Side-chain edits in a nanobody against a bacterial integron gene cassette protein

Target, an integron gene cassette protein: MPIIDESNLLSAEEKETYGKLLKIHGHKHEHFLLEIYEDQGSMDMNDLSYVVIINTKATHIKHQKTKTYRSRAGSGSWLAEFEKDLKNGFFNRT

Starting binder, a 121-residue nanobody (VHH): EVQLVESGGGLVQPGRSLTLSCAASGFISEPILMTWYRQAPGKQRELVAWISSSGTYYADSVKGRFTISRDNAKNSIYLQMNSLRPEDTALYYCVAFARVSPSSYYSAWYWGQGTQVTVSS

A model of the two together, with the target as the first chain:
Amino acid sequence: MPIIDESNLLSAEEKETYGKLLKIHGHKHEHFLLEIYEDQGSMDMNDLSYVVIINTKATHIKHQKTKTYRSRAGSGSWLAEFEKDLKNGFFNRT
Amino acid sequence: EVQLVESGGGLVQPGRSLTLSCAASGFISEPILMTWYRQAPGKQRELVAWISSSGTYYADSVKGRFTISRDNAKNSIYLQMNSLRPEDTALYYCVAFARVSPSSYYSAWYWGQGTQVTVSS
């Protein structure tokens, strides 16, 4: 699975669930690119207790469809939004 | 500016080989993906192969016959096409997915003009 997460912001459980959602909804792993990066705004606070916000960018390579999901690090809430877009056909060919 | 220039297309007999090249220039940062697409007349575009830092992919129709490779020193990618068949006849595009800015993760798709491959039966 092409996942670019240089800062190791996604948990193993989140990566596993992502792969299962692709399979369940009939998508090949090799057709999706996932990129994870920290939200710039979460770093401006200078507060050691701040909540880390991440962006998860999913791209269907064949159809050239990209969507970014914003969530708290470790929450996994982006997976529900991603599944909704898989079901609603956002990543399908237009 | 960003440029992708394909070369190496032509007319070949079935069972022969061809190497496509794609020279890339003008990218702000190294592309996340380099891909080959193809489109035959009257058909939808088909993803043929991609290469990234994490691996490669081949469509089932070309697996075992085609090989994608990258030469970072030359900013080039290649598609080695062996055992060519008439159904491989198409316009082949080099396509990059790359960030538009080093400080942003916003990415865009960049397309070459295409190079024609014709496999004559």

The site runs across target strands carrying L33, E35, Y37, K57, T59 and Q64, takes in loop residues P2, K28, I61, K62 and R93, and reaches helical E30 and H31. In the starting complex, binder L33, L47, W50 and W109 gather around target I61, while CDR3 lies against the strands. Numbering is sequential along each chain and follows no antibody scheme. All structures and binding effects here are computed, and none is measured.

The first design makes W50F in the starting binder, which serves as the current lead. W50, in CDR2, rests against target P2, E30 and I61 and hydrogen-bonds to the E30 backbone. With W50F in place, the binder is predicted to fall far short of the current lead. No reliable bound structure emerges. Phenylalanine is smaller and lacks the indole NH, so the likely cost is some combination of surface and hydrogen bonding.

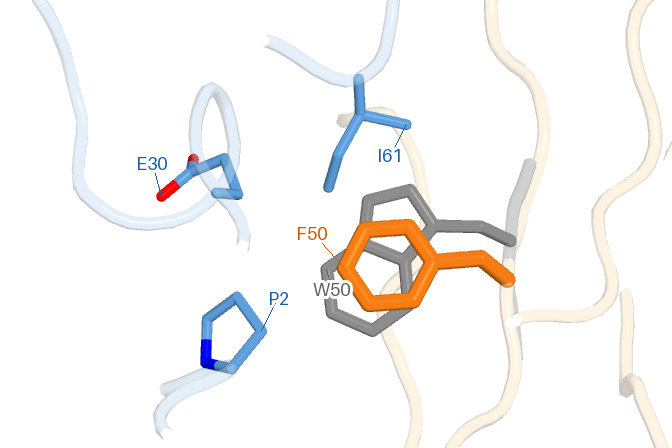
W50F beside target P2, E30 and I61, with the old side chain in gray, the new one in orange and target residues in blue. Each close-up shows one of several predicted models, with close polar atoms joined by dashes; only those that persist from model to model count as bonds in the text.

W50A+R99Y cuts the same tryptophan back to a methyl group and changes CDR3 residue R99, which has no consistent partner on the target. In summary, the prediction is a major setback. The binder cannot be placed with confidence. Removing the ring from target P2, E30 and I61 is the natural suspect given W50F, although this pair does not separate the two edits.

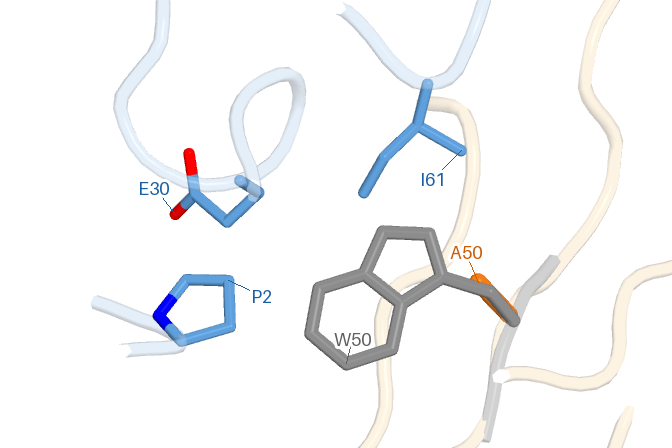
W50A laid onto the earlier design's pose, with target P2, E30 and I61.

I32P changes a CDR1 residue that leans on target E35. It renders the binder much less potent in predicted binding. There is no dependable pose to inspect, but proline restricts the backbone and removes its NH, so it may distort CDR1 as well as changing the contact.

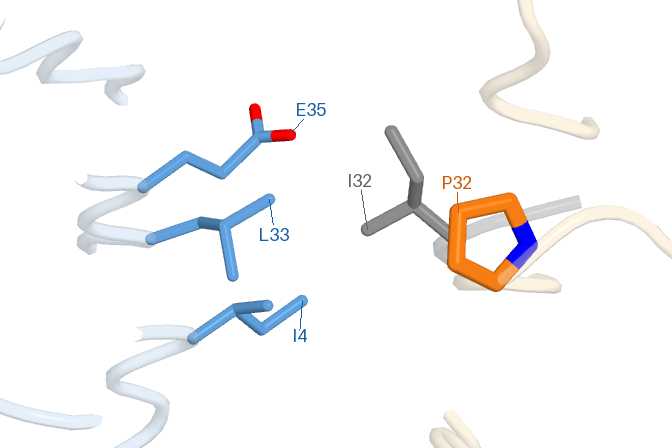
I32P overlaid on the earlier design's pose, near target I4, L33 and E35.

Y106D replaces a CDR3 tyrosine that makes no lasting contact with the target. This one improves predicted affinity and becomes the current lead. D106 only grazes target K57, so direct contact explains little. A carboxylate near a lysine could help through electrostatic attraction even without a salt bridge.

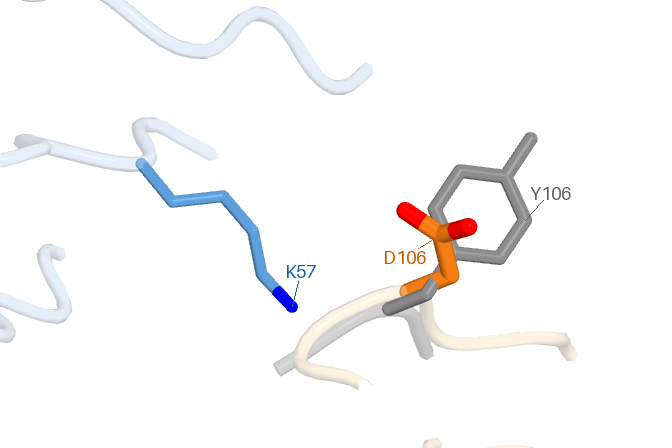
Y106D and target K57.

S107T, made on top of Y106D, alters the next CDR3 residue, a serine that hydrogen-bonds to target K57. Versus the current lead, it is predicted to bind better, so both edits are carried forward. T107 keeps the bond to K57, while binder I32 eases away from target E35. Threonine retains the hydroxyl and adds a branching methyl, which may hold the side chain in a useful orientation.

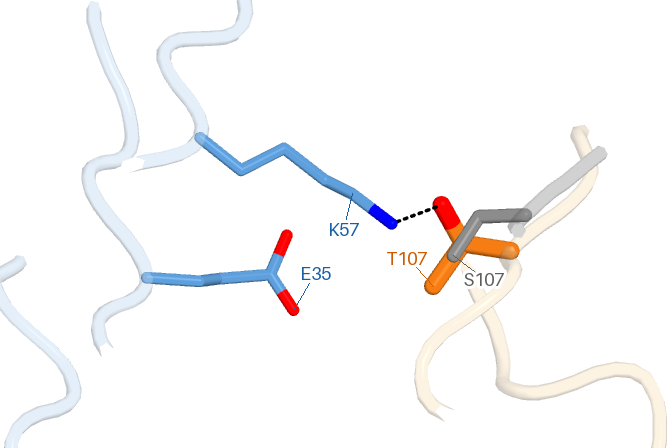
S107T with target E35 and K57.

Y105D+W109T replaces two CDR3 aromatics. Y105 lies against target Y37 and bonds through its backbone to target K57, and W109 covers target I61 and Q64. Per the model, the pair severely impairs recognition of the target. No trustworthy pose remains. Short polar side chains probably cannot cover the surface those rings did, but the loss cannot be assigned to either edit alone.

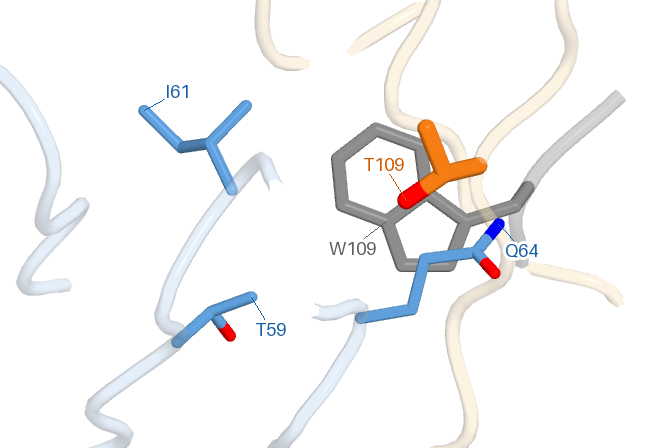
W109T with target T59, I61 and Q64.

W50F is now made in the lead carrying D106 and T107, where W50 still touches target P2, E30 and I61 and bonds to the E30 backbone. With it in place, the modelled binder underperforms the current lead by a wide margin. This time there is a pose to read: F50 reaches the same residues but makes no hydrogen bond. Binder W111 also loses its bond to target Q64, and new packing of I32 on target E35 and T107 on target K57 does not compensate. The indole NH therefore looks important, beyond simply having an aromatic ring here.

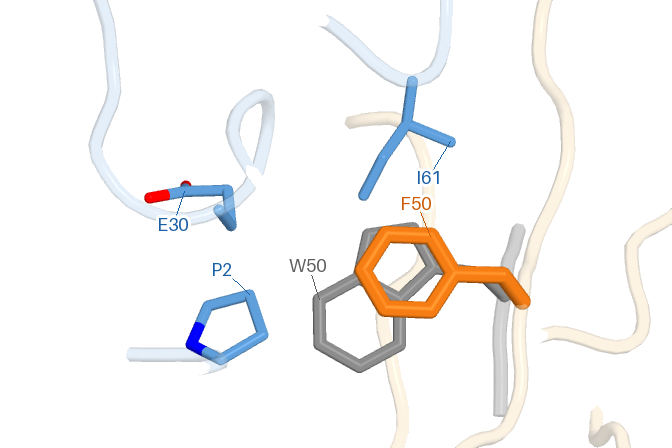
W50F among target P2, E30 and I61.

W109F shrinks the CDR3 ring that sits on target I61 and Q64. The computed result amounts to a large setback. F109 touches target T59 and Q64 but no longer I61, and binder L33 loses the contact it makes with target L33 in the current lead. The larger indole seems to be needed to span Q64 and the hydrophobic cluster around I61.

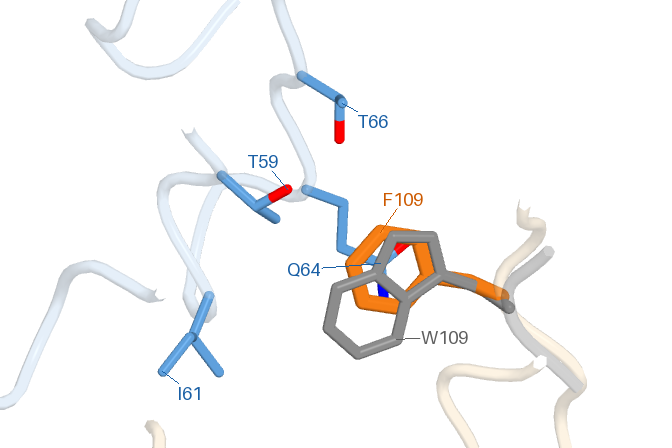
W109F with target T59, I61, Q64 and T66.

I32K puts a positive charge in CDR1, where the isoleucine now only brushes target I4, L33 and E35. It leaves the binder far less potent in the prediction. K32 does pack against E35 and form a salt bridge, but binder L33 comes off target L33, binder Y37 loses a hydrogen bond to target Q64, and binder D60 loses its salt bridge to target K28. One reading is that satisfying the new charge pair shifts the binder at the expense of the wider interface.

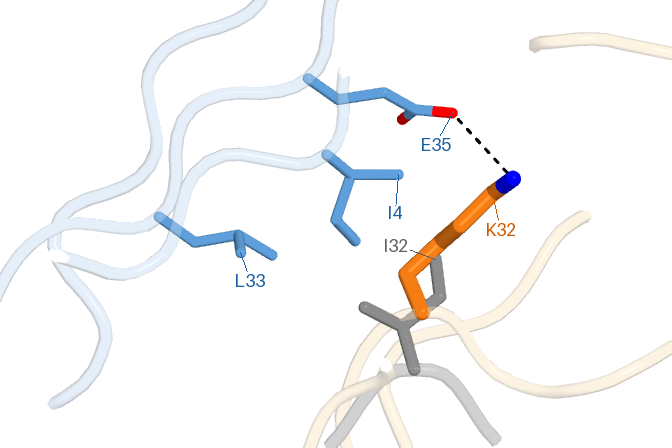
I32K with target I4, L33 and E35.

I32A+T107D trims that lightly touching isoleucine and replaces the threonine bonded to target K57. Together they sharply weaken predicted affinity. The complex is too uncertain to show contacts. Aspartate beside lysine sounds attractive, but it would also adjoin binder D106 and give up threonine's hydroxyl and methyl. The smaller residue at 32 could equally be responsible.

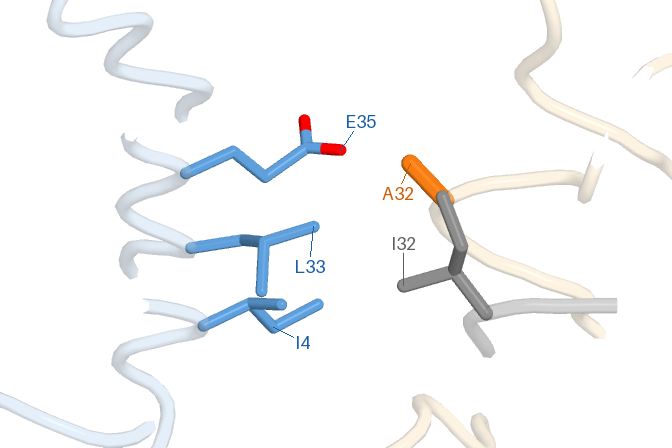
I32A with target I4, L33 and E35.

W50F+T107S changes the tryptophan bonded to the target E30 backbone and returns the partner of target K57 to serine. Versus the current lead, the pair is expected to bind much worse. F50 keeps only its contact with target I61, while S107 still bonds to K57. Binder I32 and F97 gain packing on target E35 and K57 respectively. The result fits the single edits, which favor tryptophan at 50 and threonine at 107.

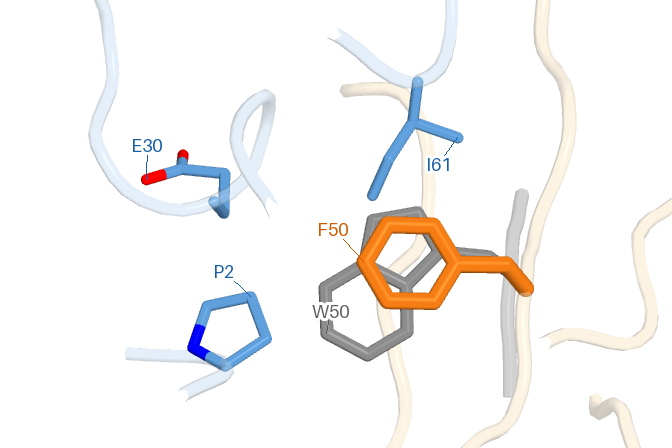
W50F shown against target P2, E30 and I61.

F97N puts a small amide in place of a CDR3 ring that rests on target L33 and T59. According to the model, it badly impairs recognition. N97 merely skims target K57, and binder R99 now sits near that lysine, bringing like charges together. Binder Y37 loses its bond to target Q64, and W109 leaves target I61. The ring probably both covers the strand surface and helps position its neighbors.

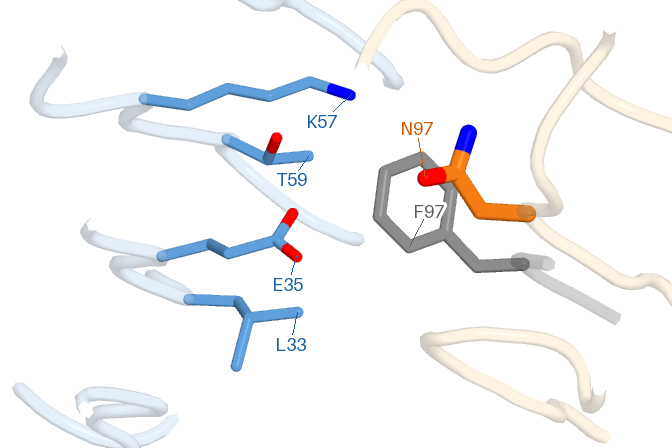
F97N with target L33, E35, K57 and T59.

R99K+Y105S combines a conservative change at a position with no steady contact and removal of the ring lying on target Y37. With both in place, the binder appears in the model to trail the current lead by a long way. K99 still finds no partner. S105 touches and hydrogen-bonds to target Y37 and keeps the backbone bond to K57, and binder I32 regains target E35. However, T107 loses its bond to target K57, F97 leaves target T59, and binder L33 leaves target L33. The tyrosine may brace CDR3, though a contribution from R99K cannot be excluded.

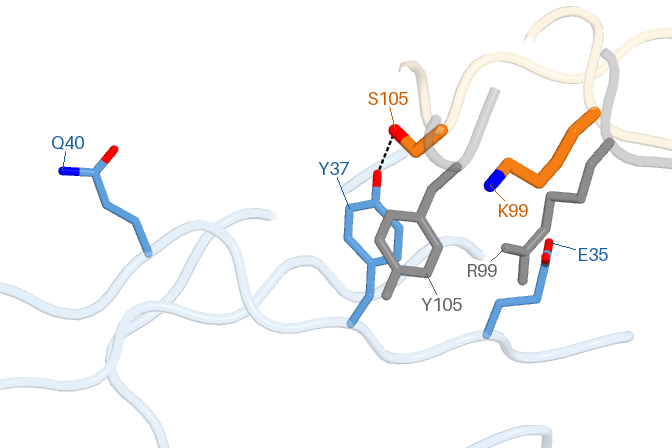
R99K+Y105S with target E35, Y37 and Q40.

R99Q+T107I neutralizes that same arginine and swaps the threonine bonded to target K57 for a nonpolar branched residue. In short, this is a severe predicted setback. It yields no convincing pose. Isoleucine has no hydroxyl to offer K57, which suggests that branching alone is insufficient, although R99Q is not tested separately.

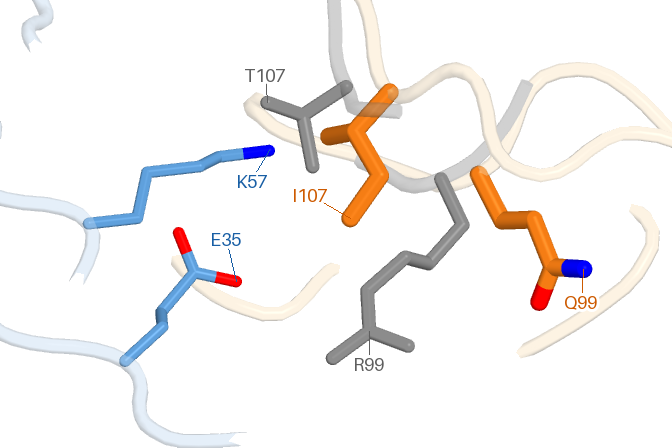
R99Q+T107I laid onto the earlier design's pose, with target E35 and K57.

D106W puts a bulky aromatic where the aspartate lightly touches target K57. It renders the binder far less potent in computed binding. The bound arrangement is unresolved. As with the original tyrosine, a large neutral ring does worse than aspartate, which could reflect either bulk or the missing charge.

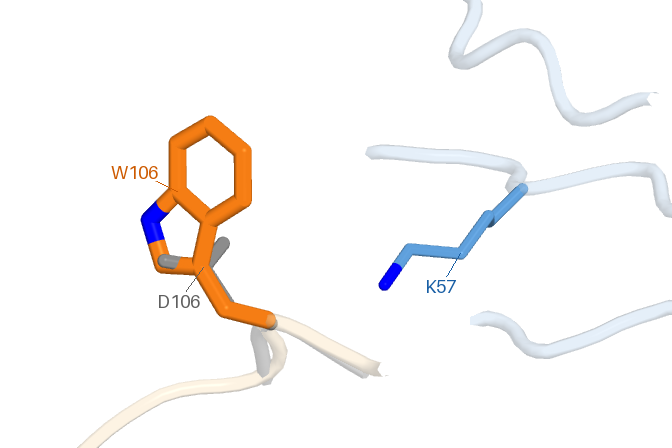
D106W and target K57.

D106G removes that side chain near target K57 altogether. This greatly weakens predicted affinity, again without a settled pose. Avoiding bulk is evidently not enough. Aspartate outdoes tyrosine, tryptophan and glycine, which points to its charge or an influence on loop shape, and glycine may also make CDR3 too flexible.

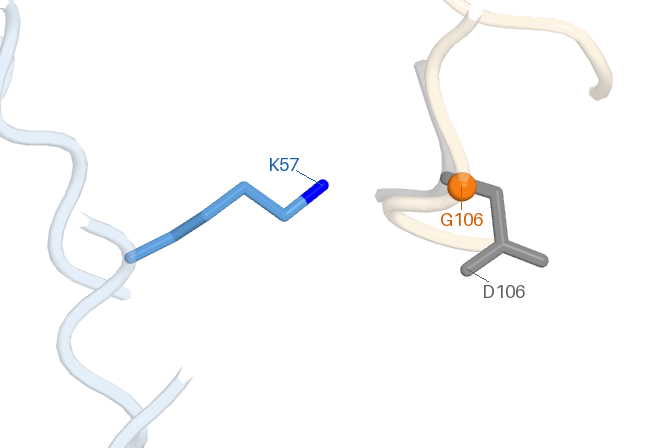
D106G and target K57.

F97V keeps a hydrophobic residue over target L33 and T59 but shortens it. Versus the current lead, it is predicted to bind far worse. No contacts can be read reliably. Since nonpolar valine and polar asparagine both fare poorly, the position seems to need the reach and flat face of a ring.

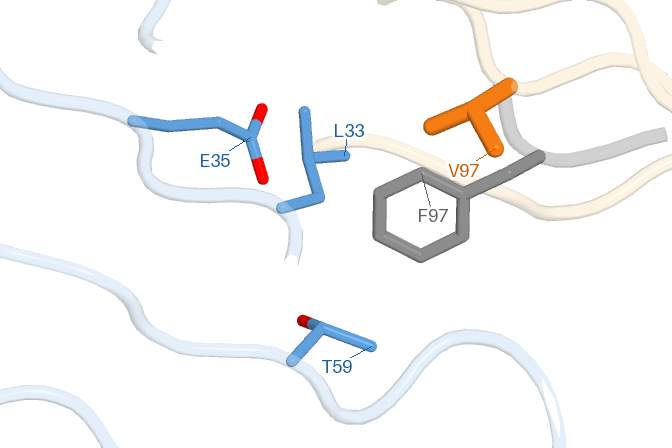
F97V with target L33, E35 and T59.

I28T+F97Y changes a CDR1 isoleucine with no regular target contact and adds a hydroxyl to the ring on target L33 and T59. Per the model, the pair enhances recognition, and it becomes the current lead. T28 has no steady contact either. Y97 packs against target L33 and E35 and hydrogen-bonds to E35 and T59, while T107 gains packing on target K57. Tyrosine suits this mixed surface, offering a ring to the leucine and a hydroxyl to its polar neighbors. That is a plausible source of the gain, but neither edit is tested alone.

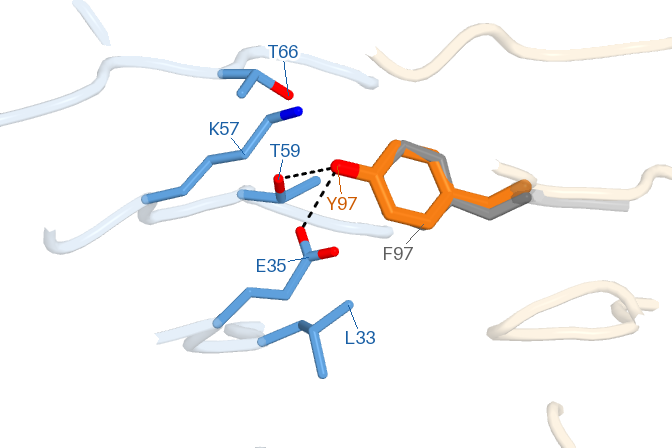
F97Y with target L33, E35, K57, T59 and T66.

V95N places an amide at the base of CDR3, where valine makes only glancing contact with target Q64. With V95N in place, the binder is predicted to underperform the current lead. N95 still hardly meets Q64. Meanwhile binder L33 loses target L33, binder Y37 loses its bond to target Q64, and binder R45 loses its backbone bond to target R93. The valine probably helps by supporting the binder's own structure.

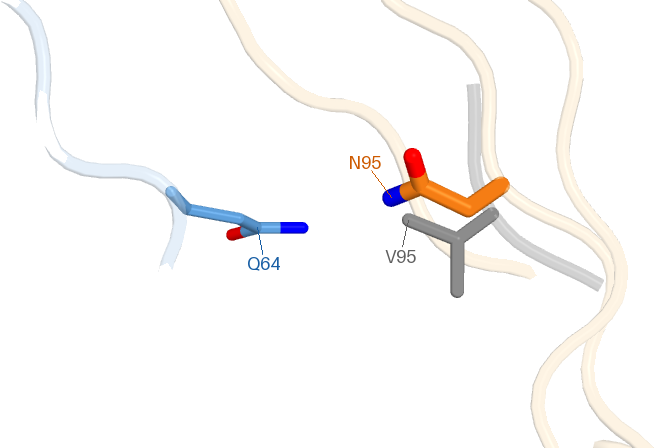
V95N and target Q64.

The best design overall carries I28T+F97Y+Y106D+S107T. It is predicted to bind far better than the start, and its interface is modelled with confidence.

Final binder: EVQLVESGGGLVQPGRSLTLSCAASGFTSEPILMTWYRQAPGKQRELVAWISSSGTYYADSVKGRFTISRDNAKNSIYLQMNSLRPEDTALYYCVAYARVSPSSYDTAWYWGQGTQVTVSS

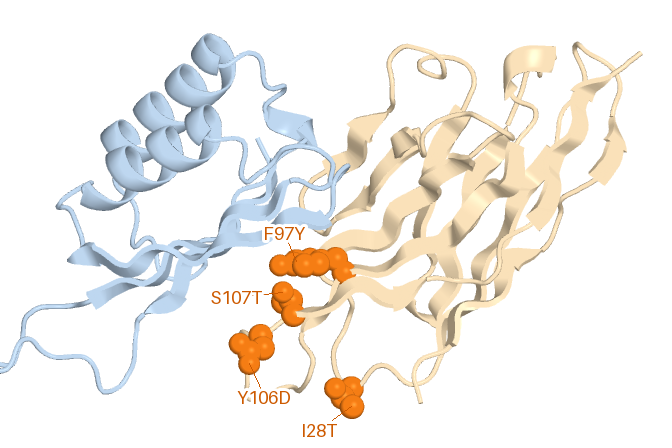
The whole final complex, with the target in pale blue, the binder in pale orange and side chains that differ from the start as orange spheres.

For this target, the predictions favor a hydrophobic cluster around target I61, built from binder L33, L47, W50 and W109. Both 50 and 109 prefer tryptophan to phenylalanine, apparently for the bond to the target E30 backbone at 50 and for reach at 109. Around that cluster, binder Y37 and W111 bond to target Q64, Y57 bonds to target H31, D60 pairs with target K28, and Q44 and R45 meet target R93, although no edit tests those positions.

Along the strands, the predictions favor an aromatic at binder 97, with tyrosine in the best design reaching target E35 and T59, and they support keeping Y105 against target Y37. Near target K57, they prefer aspartate at 106 and threonine at 107. They also favor leaving I32 and V95 alone, despite how little those touch. They count against shrinking the interface rings, proline or lysine at 32, and glycine or a bulky ring at 106. A new salt bridge or hydrogen bond is best judged alongside the rest of the interface, because here the designs that gain one while shedding established contacts are predicted to bind much worse.